Ranking antibody Fv variants against the XRCC1 BRCT domain

The target was the BRCT domain of rat DNA repair protein XRCC1: ELGKILQGVVVVLSGFQNPFRSELRDKALELGAKYRPDWTPDSTHLICAFANTPKYSQVLGLGGRIVRKEWVLDCYRMRRRLPSRRYLM

The starting Fv, with heavy (HC) and light (LC) chains each numbered sequentially, was: VH: QVQLVQSGAEVKKPGASVKVSCKAFGYNFINHNIHWVRQAPGQGLEWVGWINPELDRTNYAQKFQGRVTMTRDTSISTAYMELSRLRSDDTAVYYCARVGIGFGELAIWGQGTMVTVSS VL: DIQMTQSPSSVSASVGDRVTIACRASESISMYLNWYQQRPGKAPQLLIYAANRLHSGVPSRFSGSGSGTDFTLTINSLQPEDFATYYCQQSKSLLSTFGGGTKLEIK

The two are predicted to dock like this:
């Protein structure tokens, strides 16, 4: 079921511009993820456009998990949960 | 069960170097940052730095820049901290600690390694 | 570097008392404040992260509050095992720092 693929995932986005930022967020939500505008204690993944944004540096120092957008996009296209580890940045 | 096991106590002379090891058990070593924290006898906790074992990325407290190097060997799930040009005020227990959920919170601690620097 | 100032440096209390320990940051650290307990001769143990979230297995008599620069650890109804030294730590900066510690002693 599409809406359960990213169940338990809480995403934060960094470095994307609208309208793509909104599209990426909406795809993650459709897959069953939750969204936060900033990194919180319940956040699970930061999705980053490129390294060295302020949010990237903060989350890296905090020890959070940082992945490329392709993780969400590939999960969406393939209709299944892919290991986020393949997309680490 | 998750744990960090550190190398044994060291006694060094001023000017020498020390390398403390921290072996991880019970979890995927590269998934969590490792921090190093020291505590001089009778004193508080002092942060030394962190390493991201996946990316081999580090950050060090300013007072240790140029004297500390943090490394890891992912094949044996072990982090290392090397401190060079030792002086008597480097005498302390050195801890490694693992970040838990990714908020910089140090959820798992090693048992500590006493490093004594004396002439 | 962000300086963390704890007060008091020590406090005496009895079993059953309510104790409050303060931690002040030299600049805003939002909610990136963690609390640790260290019993004599032992490694520190995480109590609270993100200012007010209890770490797994920590008794509910521990609570944290605050954001920005001023933070408080509260221990309700002290138990004998709570006599230890408590440290705050900011994790906002890539260069983390600890407070000077607060020793909680039995009266």
């Amino acid at each position: 079921e599409l809406g359960k693929i990213l169940q338990g995932v809480v995403v934060v986005l960094s470095g994307f511009q609208n309208p793509f930022r909104s599209e990426l967020r909406d795809k993650a939500l459709e897959l069953g993820a939750k969204y936060r505008p900033d990194w919180t204690p319940d956040s699970t993944h930061l999705i980053c456009a490129f390294a060295n944004t302020p949010k990237y540096s903060q989350v890296l120092g905090l020890g959070g998990r940082i992945v490329r957008k392709e993780w969400v996009l590939d999960c969406y296209r393939m209709r299944r949960r892919l290991p986020s580890r393949r997309y680490l940045m | 069960q998750v744990q960090l096991v550190q190398s044994g106590a060291e006694v060094k002379k001023p000017g020498a170097s020390v390398k403390v090891s921290c072996k991880a058990f019970g979890y995927n070593f590269i998934n969590h940052n490792i921090h190093w924290v020291r505590q001089a006898p009778g004193q508080g906790l002092e942060w030394v730095g962190w390493i991201n074992p996946e990316l081999d990325r580090t950050n060090y407290a300013q007072k240790f820049q140029g004297r500390v190097t943090m490394t890891r060997d992912t094949s044996i799930s072990t982090a290392y901290m090397e401190l060079s040009r030792l002086r008597s005020d480097d005498t302390a227990v050195y801890y490694c600690a693992r970040v838990g959920i990714g908020f910089g919170e140090l959820a798992i601690w090693g048992q500590g390694t006493m490093v004594t620097v004396s002439s | 570097d962000i300086q963390m100032t704890q007060s008091p440096s020590s406090v005496s209390a009895s079993v059953g008392d309510r104790v409050t320990i303060a931690c002040r940051a030299s600049e805003s650290i939002s909610m990136y404040l963690n609390w640790y307990q260290q019993r004599p001769g032992k490694a520190p143990q995480l109590l609270i992260y993100a200012a007010n979230r209890l770490h797994s297995g920590v008794p509910s008599r521990f609570s944290g509050s605050g954001s920005g620069t001023d933070f408080t650890l509260t221990i309700n109804s002290l138990q004998p095992e709570d006599f230890a030294t408590y440290y705050c730590q900011q994790s906002k900066s890539l260069l983390s720092t600890f407070g000077g510690g607060t020793k909680l002693e039995i009266k």

All structures and outcomes here were computed predictions, and none was measured.

1. The first design carried HC R57K in CDR-H2, where the arginine only grazed target N52, Y56 and L60. Per the model, the mutation probably did not alter affinity. The lysine made a hydrogen bond to target Y56, but one long, positive side chain seemed about as good as another at this lightly engaged position. The starting design was kept.

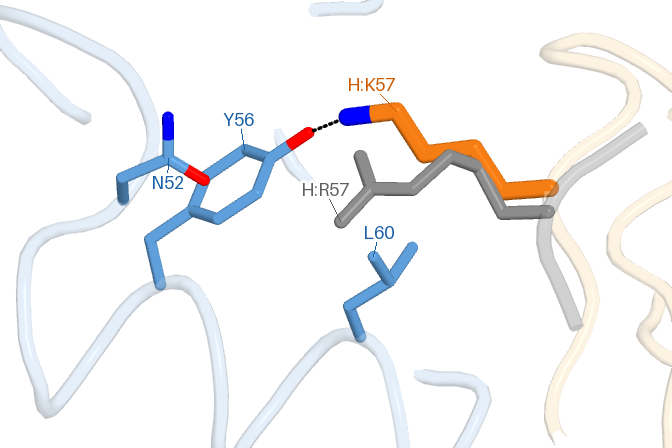
HC R57K beside target N52, Y56 and L60, with the old side chain gray, the new one orange and target residues blue. In every panel, a dashed line is a polar contact in that particular model; a bond that most other predictions lack is treated as absent in the text.

2. HC H35S replaced a CDR-H1 histidine that made marginal contact with target G61. This binder was expected to bind less avidly than the starting design, and it was set aside. The model could not place it reliably on the target. Since the histidine touched so little, its value may have lain in supporting the surrounding binder loops.

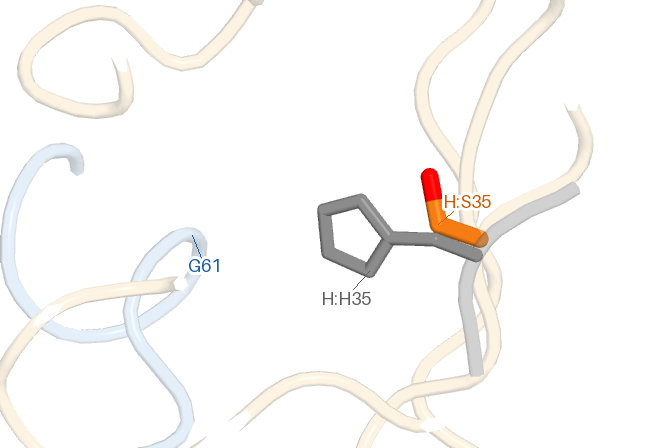
HC H35S, shown with target G61.

3. HC E54R reversed the charge of a CDR-H2 residue that rested against target L88. The model said it strengthened the interface, making this the best design so far. The arginine still lay against L88, and neighboring HC L55 now packed against target L60. The gain may have come from the loop settling into that leucine-to-leucine contact. No new salt bridge appeared to explain it by charge.

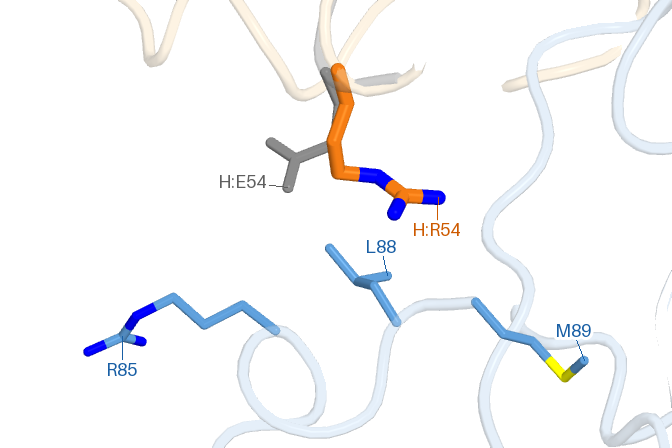
HC E54R, shown with target R85, L88 and M89.

4. On the HC E54R background, HC N33H changed a CDR-H1 asparagine that hydrogen-bonded to the backbone of target L60 and sat against G63. With histidine, the binder was predicted to bind far less tightly, and the mutation was dropped. The ring kept the hydrogen bond and contacted both residues, but HC L55 left target L60 and HC F103 lost its backbone bond to target L62. Fitting the larger side chain probably disturbed the interface around it.

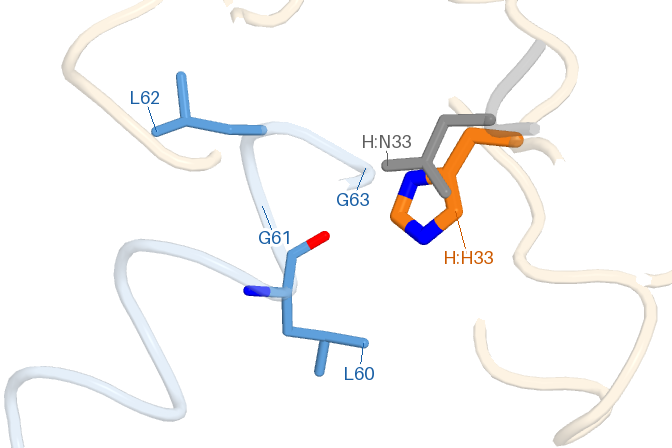
HC N33H beside target L60, G61, L62 and G63.

5. HC N33S came together with HC W50N, replacing that same asparagine and a CDR-H2 tryptophan that lay over target G61. Per the model, the pair probably lowered affinity sharply, so neither was kept. No dependable complex emerged. Shrinking both side chains may have left the target's L60 to G63 stretch poorly covered, though this design alone could not apportion the loss.

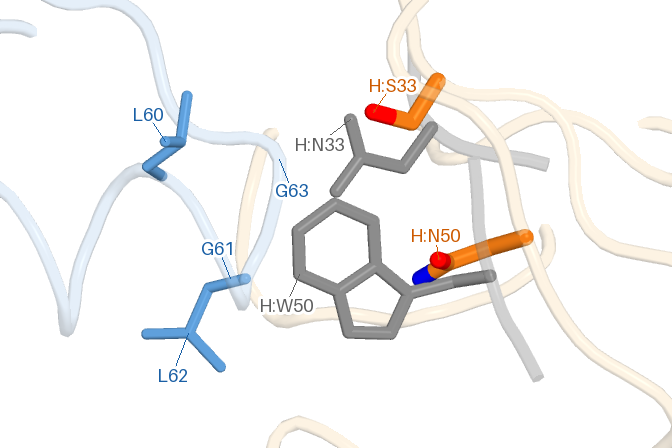
HC N33S and HC W50N beside target L60, G61, L62 and G63.

6. HC N33W put a tryptophan where the asparagine met the target's L60 backbone and G63. The binder was expected to bind much less avidly than the best design so far, and it was discarded. Its placement was uncertain, but an indole is plausibly too bulky for a spot this close to the target's main chain.

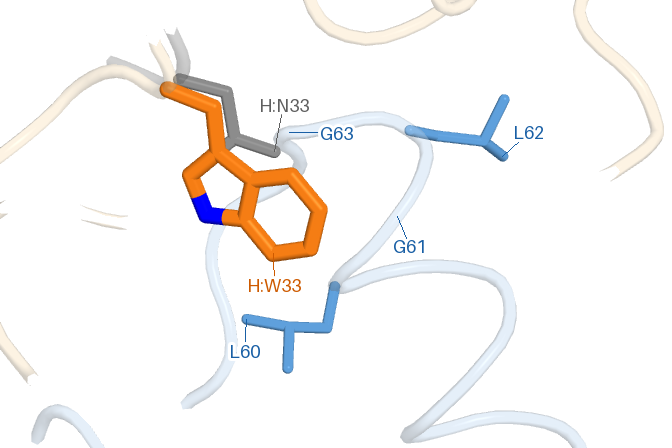
HC N33W, laid onto the earlier design's pose, with target L60, G61, L62 and G63.

7. LC Y32E changed a CDR-L1 tyrosine that hydrogen-bonded to target Q58 and the W39 backbone while leaning on L62. The model said this greatly weakened the interface, and it offered no trustworthy binding geometry. Glutamate would probably fail at both of the tyrosine's jobs, since it has no ring to cover a leucine and its charged carboxylate cannot donate a hydrogen bond. The tyrosine stayed.

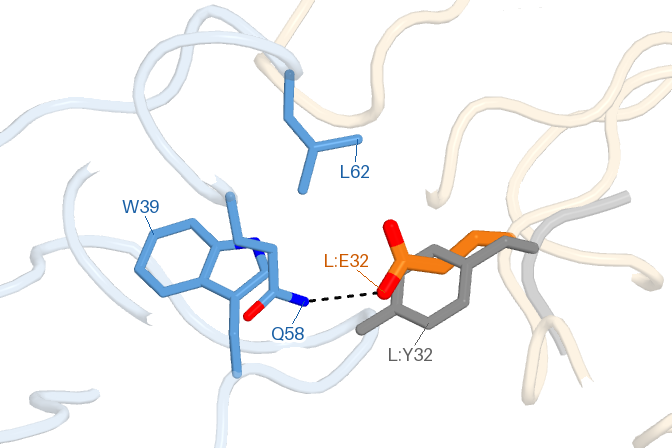
LC Y32E, shown with target W39, Q58 and L62.

8. HC N33S was next made alone, again removing the amide that engaged target L60 and G63. With serine, the modelled binder appeared to bind less tightly, and the asparagine was retained. Serine only brushed those residues and lacked the bond to the L60 backbone, probably because it was too short. HC W50 gained contact with target L60 and HC R57 a hydrogen bond to target N52, without making up the difference. The loss was smaller than in design 5, suggesting that HC W50N had added harm there.

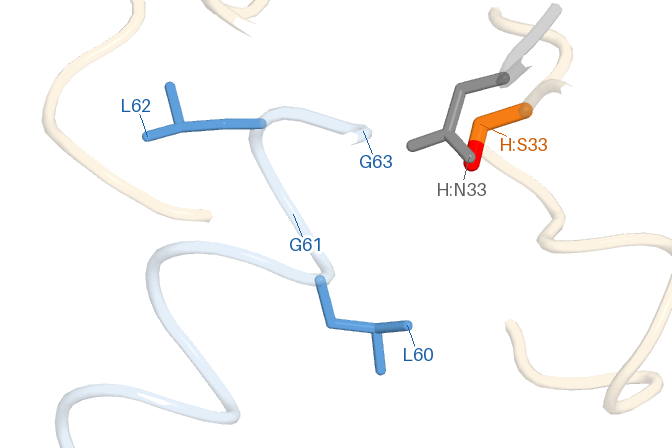
HC N33S beside target L60, G61, L62 and G63.

9. HC N33R and HC L55R replaced two partners of target L60, the asparagine bonded to its backbone and the CDR-H2 leucine packed against it. Per the model, they probably cut affinity by a large margin, and both were dropped. There was no reliable structure to inspect. Two long, charged side chains may have suited this hydrophobic spot poorly, but their effects could not be separated.

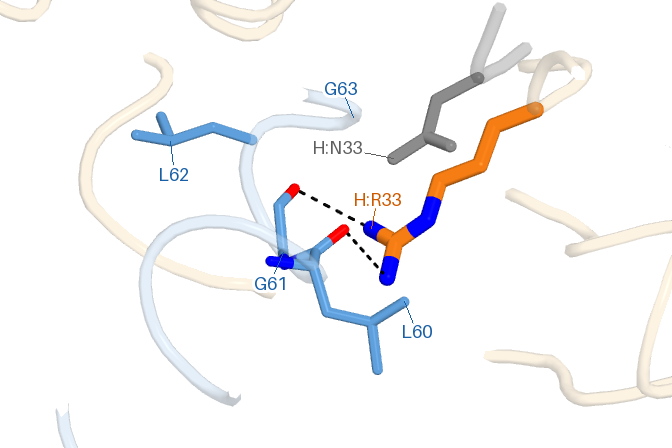
HC N33R beside target L60, G61, L62 and G63.

10. HC R57W put an aromatic ring in place of the arginine that skimmed target N52, Y56 and L60. This binder was expected to bind less avidly than the best design so far and was not kept. The tryptophan did pack against target Y56 and L60, but over in CDR-H3, HC F103 lost its packing with target W39 and T40. The added bulk may have shifted the binder, gaining local contact at the expense of a more valuable one.

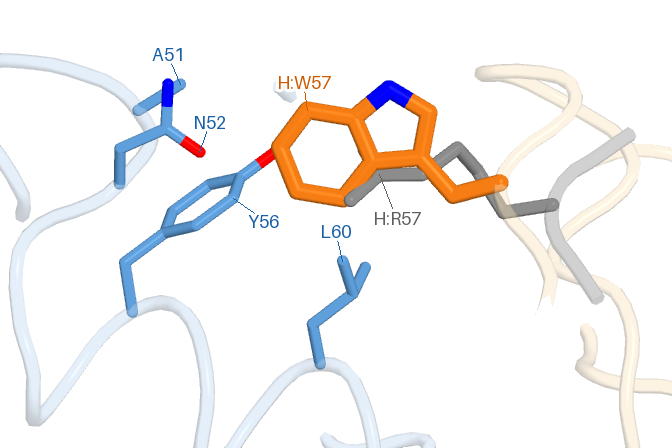
HC R57W, shown with target A51, N52, Y56 and L60.

11. HC G104F was combined with LC L94Y. The CDR-H3 glycine shared a backbone hydrogen bond with target L62, while the CDR-L3 leucine lightly touched target S57 and G61. The model said the pair severely weakened the interface, so neither went forward. The binder had no well-defined position on the target. A phenylalanine may have blocked the close approach of the two backbones, although the tyrosine could also have been responsible.

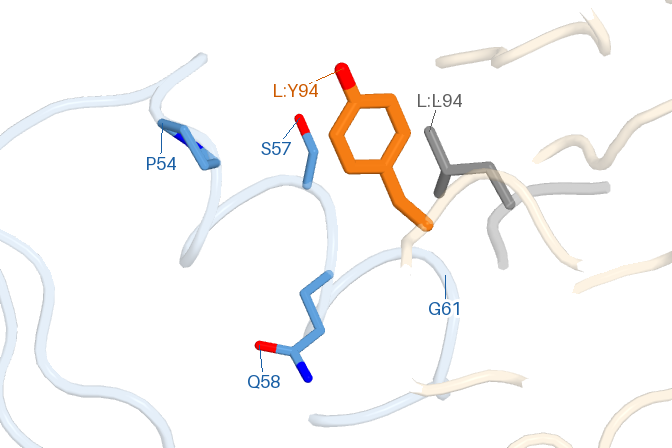
LC L94Y, shown with target P54, S57, Q58 and G61.

12. HC W50P replaced the tryptophan covering target G61. With proline, the binder was predicted to bind far less tightly, and the tryptophan stayed. No convincing bound structure was obtained. A target glycine leaves a flat patch that a broad ring can cover, which neither proline nor the earlier asparagine would be likely to do. Proline may also have distorted the binder's strand.

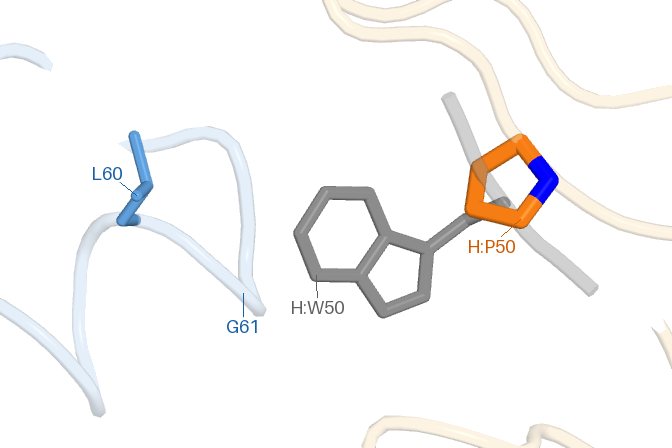
HC W50P beside target L60 and G61.

13. HC R57K returned, now on the HC E54R background, where the arginine still made only glancing contact with target N52, Y56 and L60. Per the model, it probably left affinity unchanged, and it was not adopted. This time the lysine lay against target L60 instead of bonding to Y56. Getting the same outcome from different contacts suggested that neither counted for much.

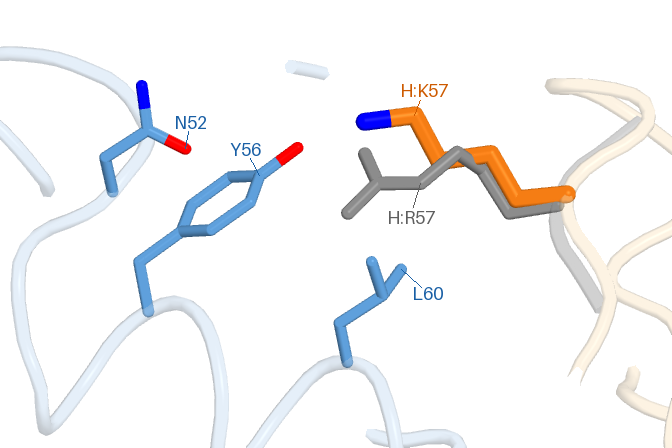
HC R57K, shown with target N52, Y56 and L60.

14. LC A50P changed a CDR-L2 alanine that sat against target P41. The binder was expected to bind about as avidly as the best design so far, which stayed in place. Proline kept the P41 contact, while LC R53 traded packing there for a hydrogen bond to its backbone. HC W50 gained packing with target L60, and LC Y32 with target W39, but the hydrogen bonds from HC G102 to target W39 and LC Y32 to target Q58 disappeared. These changes apparently cancelled out.

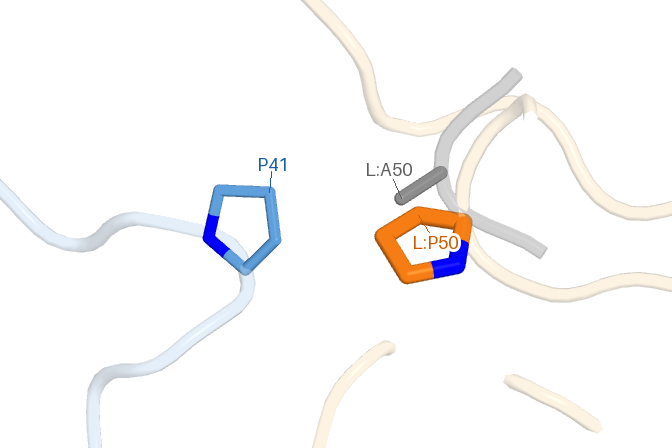
LC A50P beside target P41.

15. HC G102I added a branched side chain to a CDR-H3 glycine whose backbone hydrogen-bonded to target W39. The model said it weakened the interface, so glycine was retained. Isoleucine preserved that bond and packed against target W39, T44 and G64. However, HC N33 lost its packing with target G63, and HC F103 its backbone bond to target L62. As in design 4, a larger residue seemed to fit locally while pushing other parts out of register.

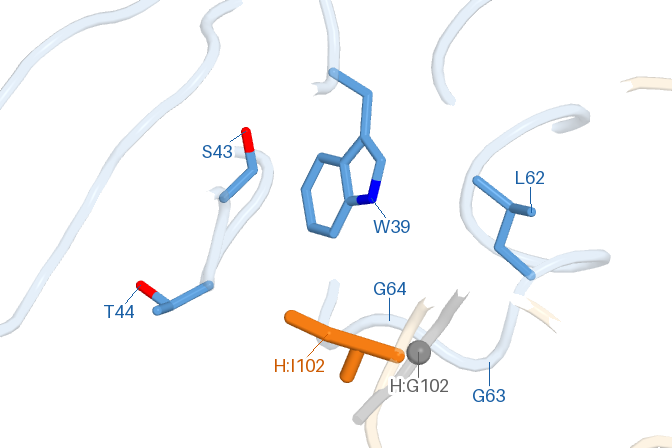
HC G102I, shown with target W39, S43, T44, L62, G63 and G64.

16. HC N31D put a negative charge on a CDR-H1 residue that just reached target R65 and L88. With aspartate, the modelled binder appeared to bind more tightly, and it became the best design so far. The aspartate formed a salt bridge with target R85, and HC W50 picked up contact with target L60. The likely benefit was a complementary charge delivered with almost no change in size.

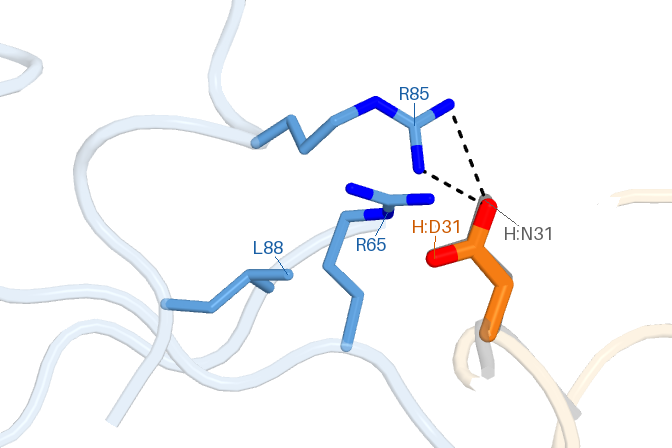
HC N31D, shown with target R65, R85 and L88.

17. HC R57V and LC S91V were added to the design carrying HC E54R and HC N31D. There the arginine hydrogen-bonded to target N52, and the CDR-L3 serine scarcely contacted target L62. Per the model, the pair probably boosted affinity, and both were kept. HC V57 only grazed target L60, whereas LC V91 packed against target L62. Better hydrophobic cover of that leucine was a plausible reason, but neither mutation was tested alone, so the credit belonged to the pair.

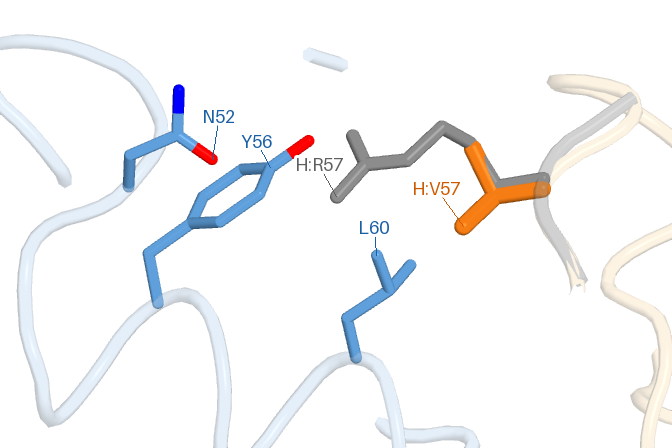
HC R57V, shown with target N52, Y56 and L60.

Design 17 was the best overall, combining HC N31D, HC E54R, HC R57V and LC S91V. It had a confidently modelled interface and was predicted to bind far better than the start. Its sequence was: VH: QVQLVQSGAEVKKPGASVKVSCKAFGYNFIDHNIHWVRQAPGQGLEWVGWINPRLDVTNYAQKFQGRVTMTRDTSISTAYMELSRLRSDDTAVYYCARVGIGFGELAIWGQGTMVTVSS VL: DIQMTQSPSSVSASVGDRVTIACRASESISMYLNWYQQRPGKAPQLLIYAANRLHSGVPSRFSGSGSGTDFTLTINSLQPEDFATYYCQQVKSLLSTFGGGTKLEIK

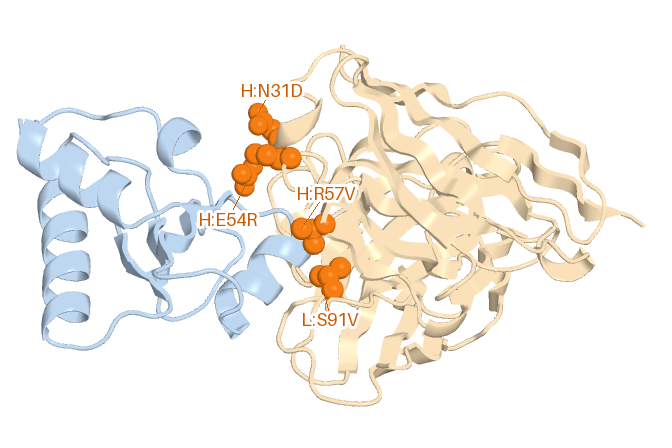
The whole final complex, with the target pale blue, the binder pale orange and side chains that differ from the start as orange spheres.

The predictions favored a binder that fitted closely around target L60 to G63 and the W39 to P41 loop. That meant a compact amide at HC 33 for the L60 backbone, a broad aromatic at HC 50 over L60 and G61, and a tyrosine at LC 32 linking W39, Q58 and L62. In CDR-H3, they favored glycines on either side of HC F103, which covered target W39 to P41 while the loop's backbone bonded to W39 and L62. The evidence for glycine at HC 104 came only from a double mutation.

Around that core, the model preferred an acidic residue at HC 31 for target R85, and arginine over glutamate at HC 54 beside target L88, with HC L55 against target L60. It also favored valines at LC 91 and HC 57, taken together. It disfavored every replacement tried for HC N33, loss of the rings at HC 35, HC 50 or LC 32, and bulk such as isoleucine at HC 102 or tryptophan at HC 57, where new local packing came at the cost of existing contacts elsewhere.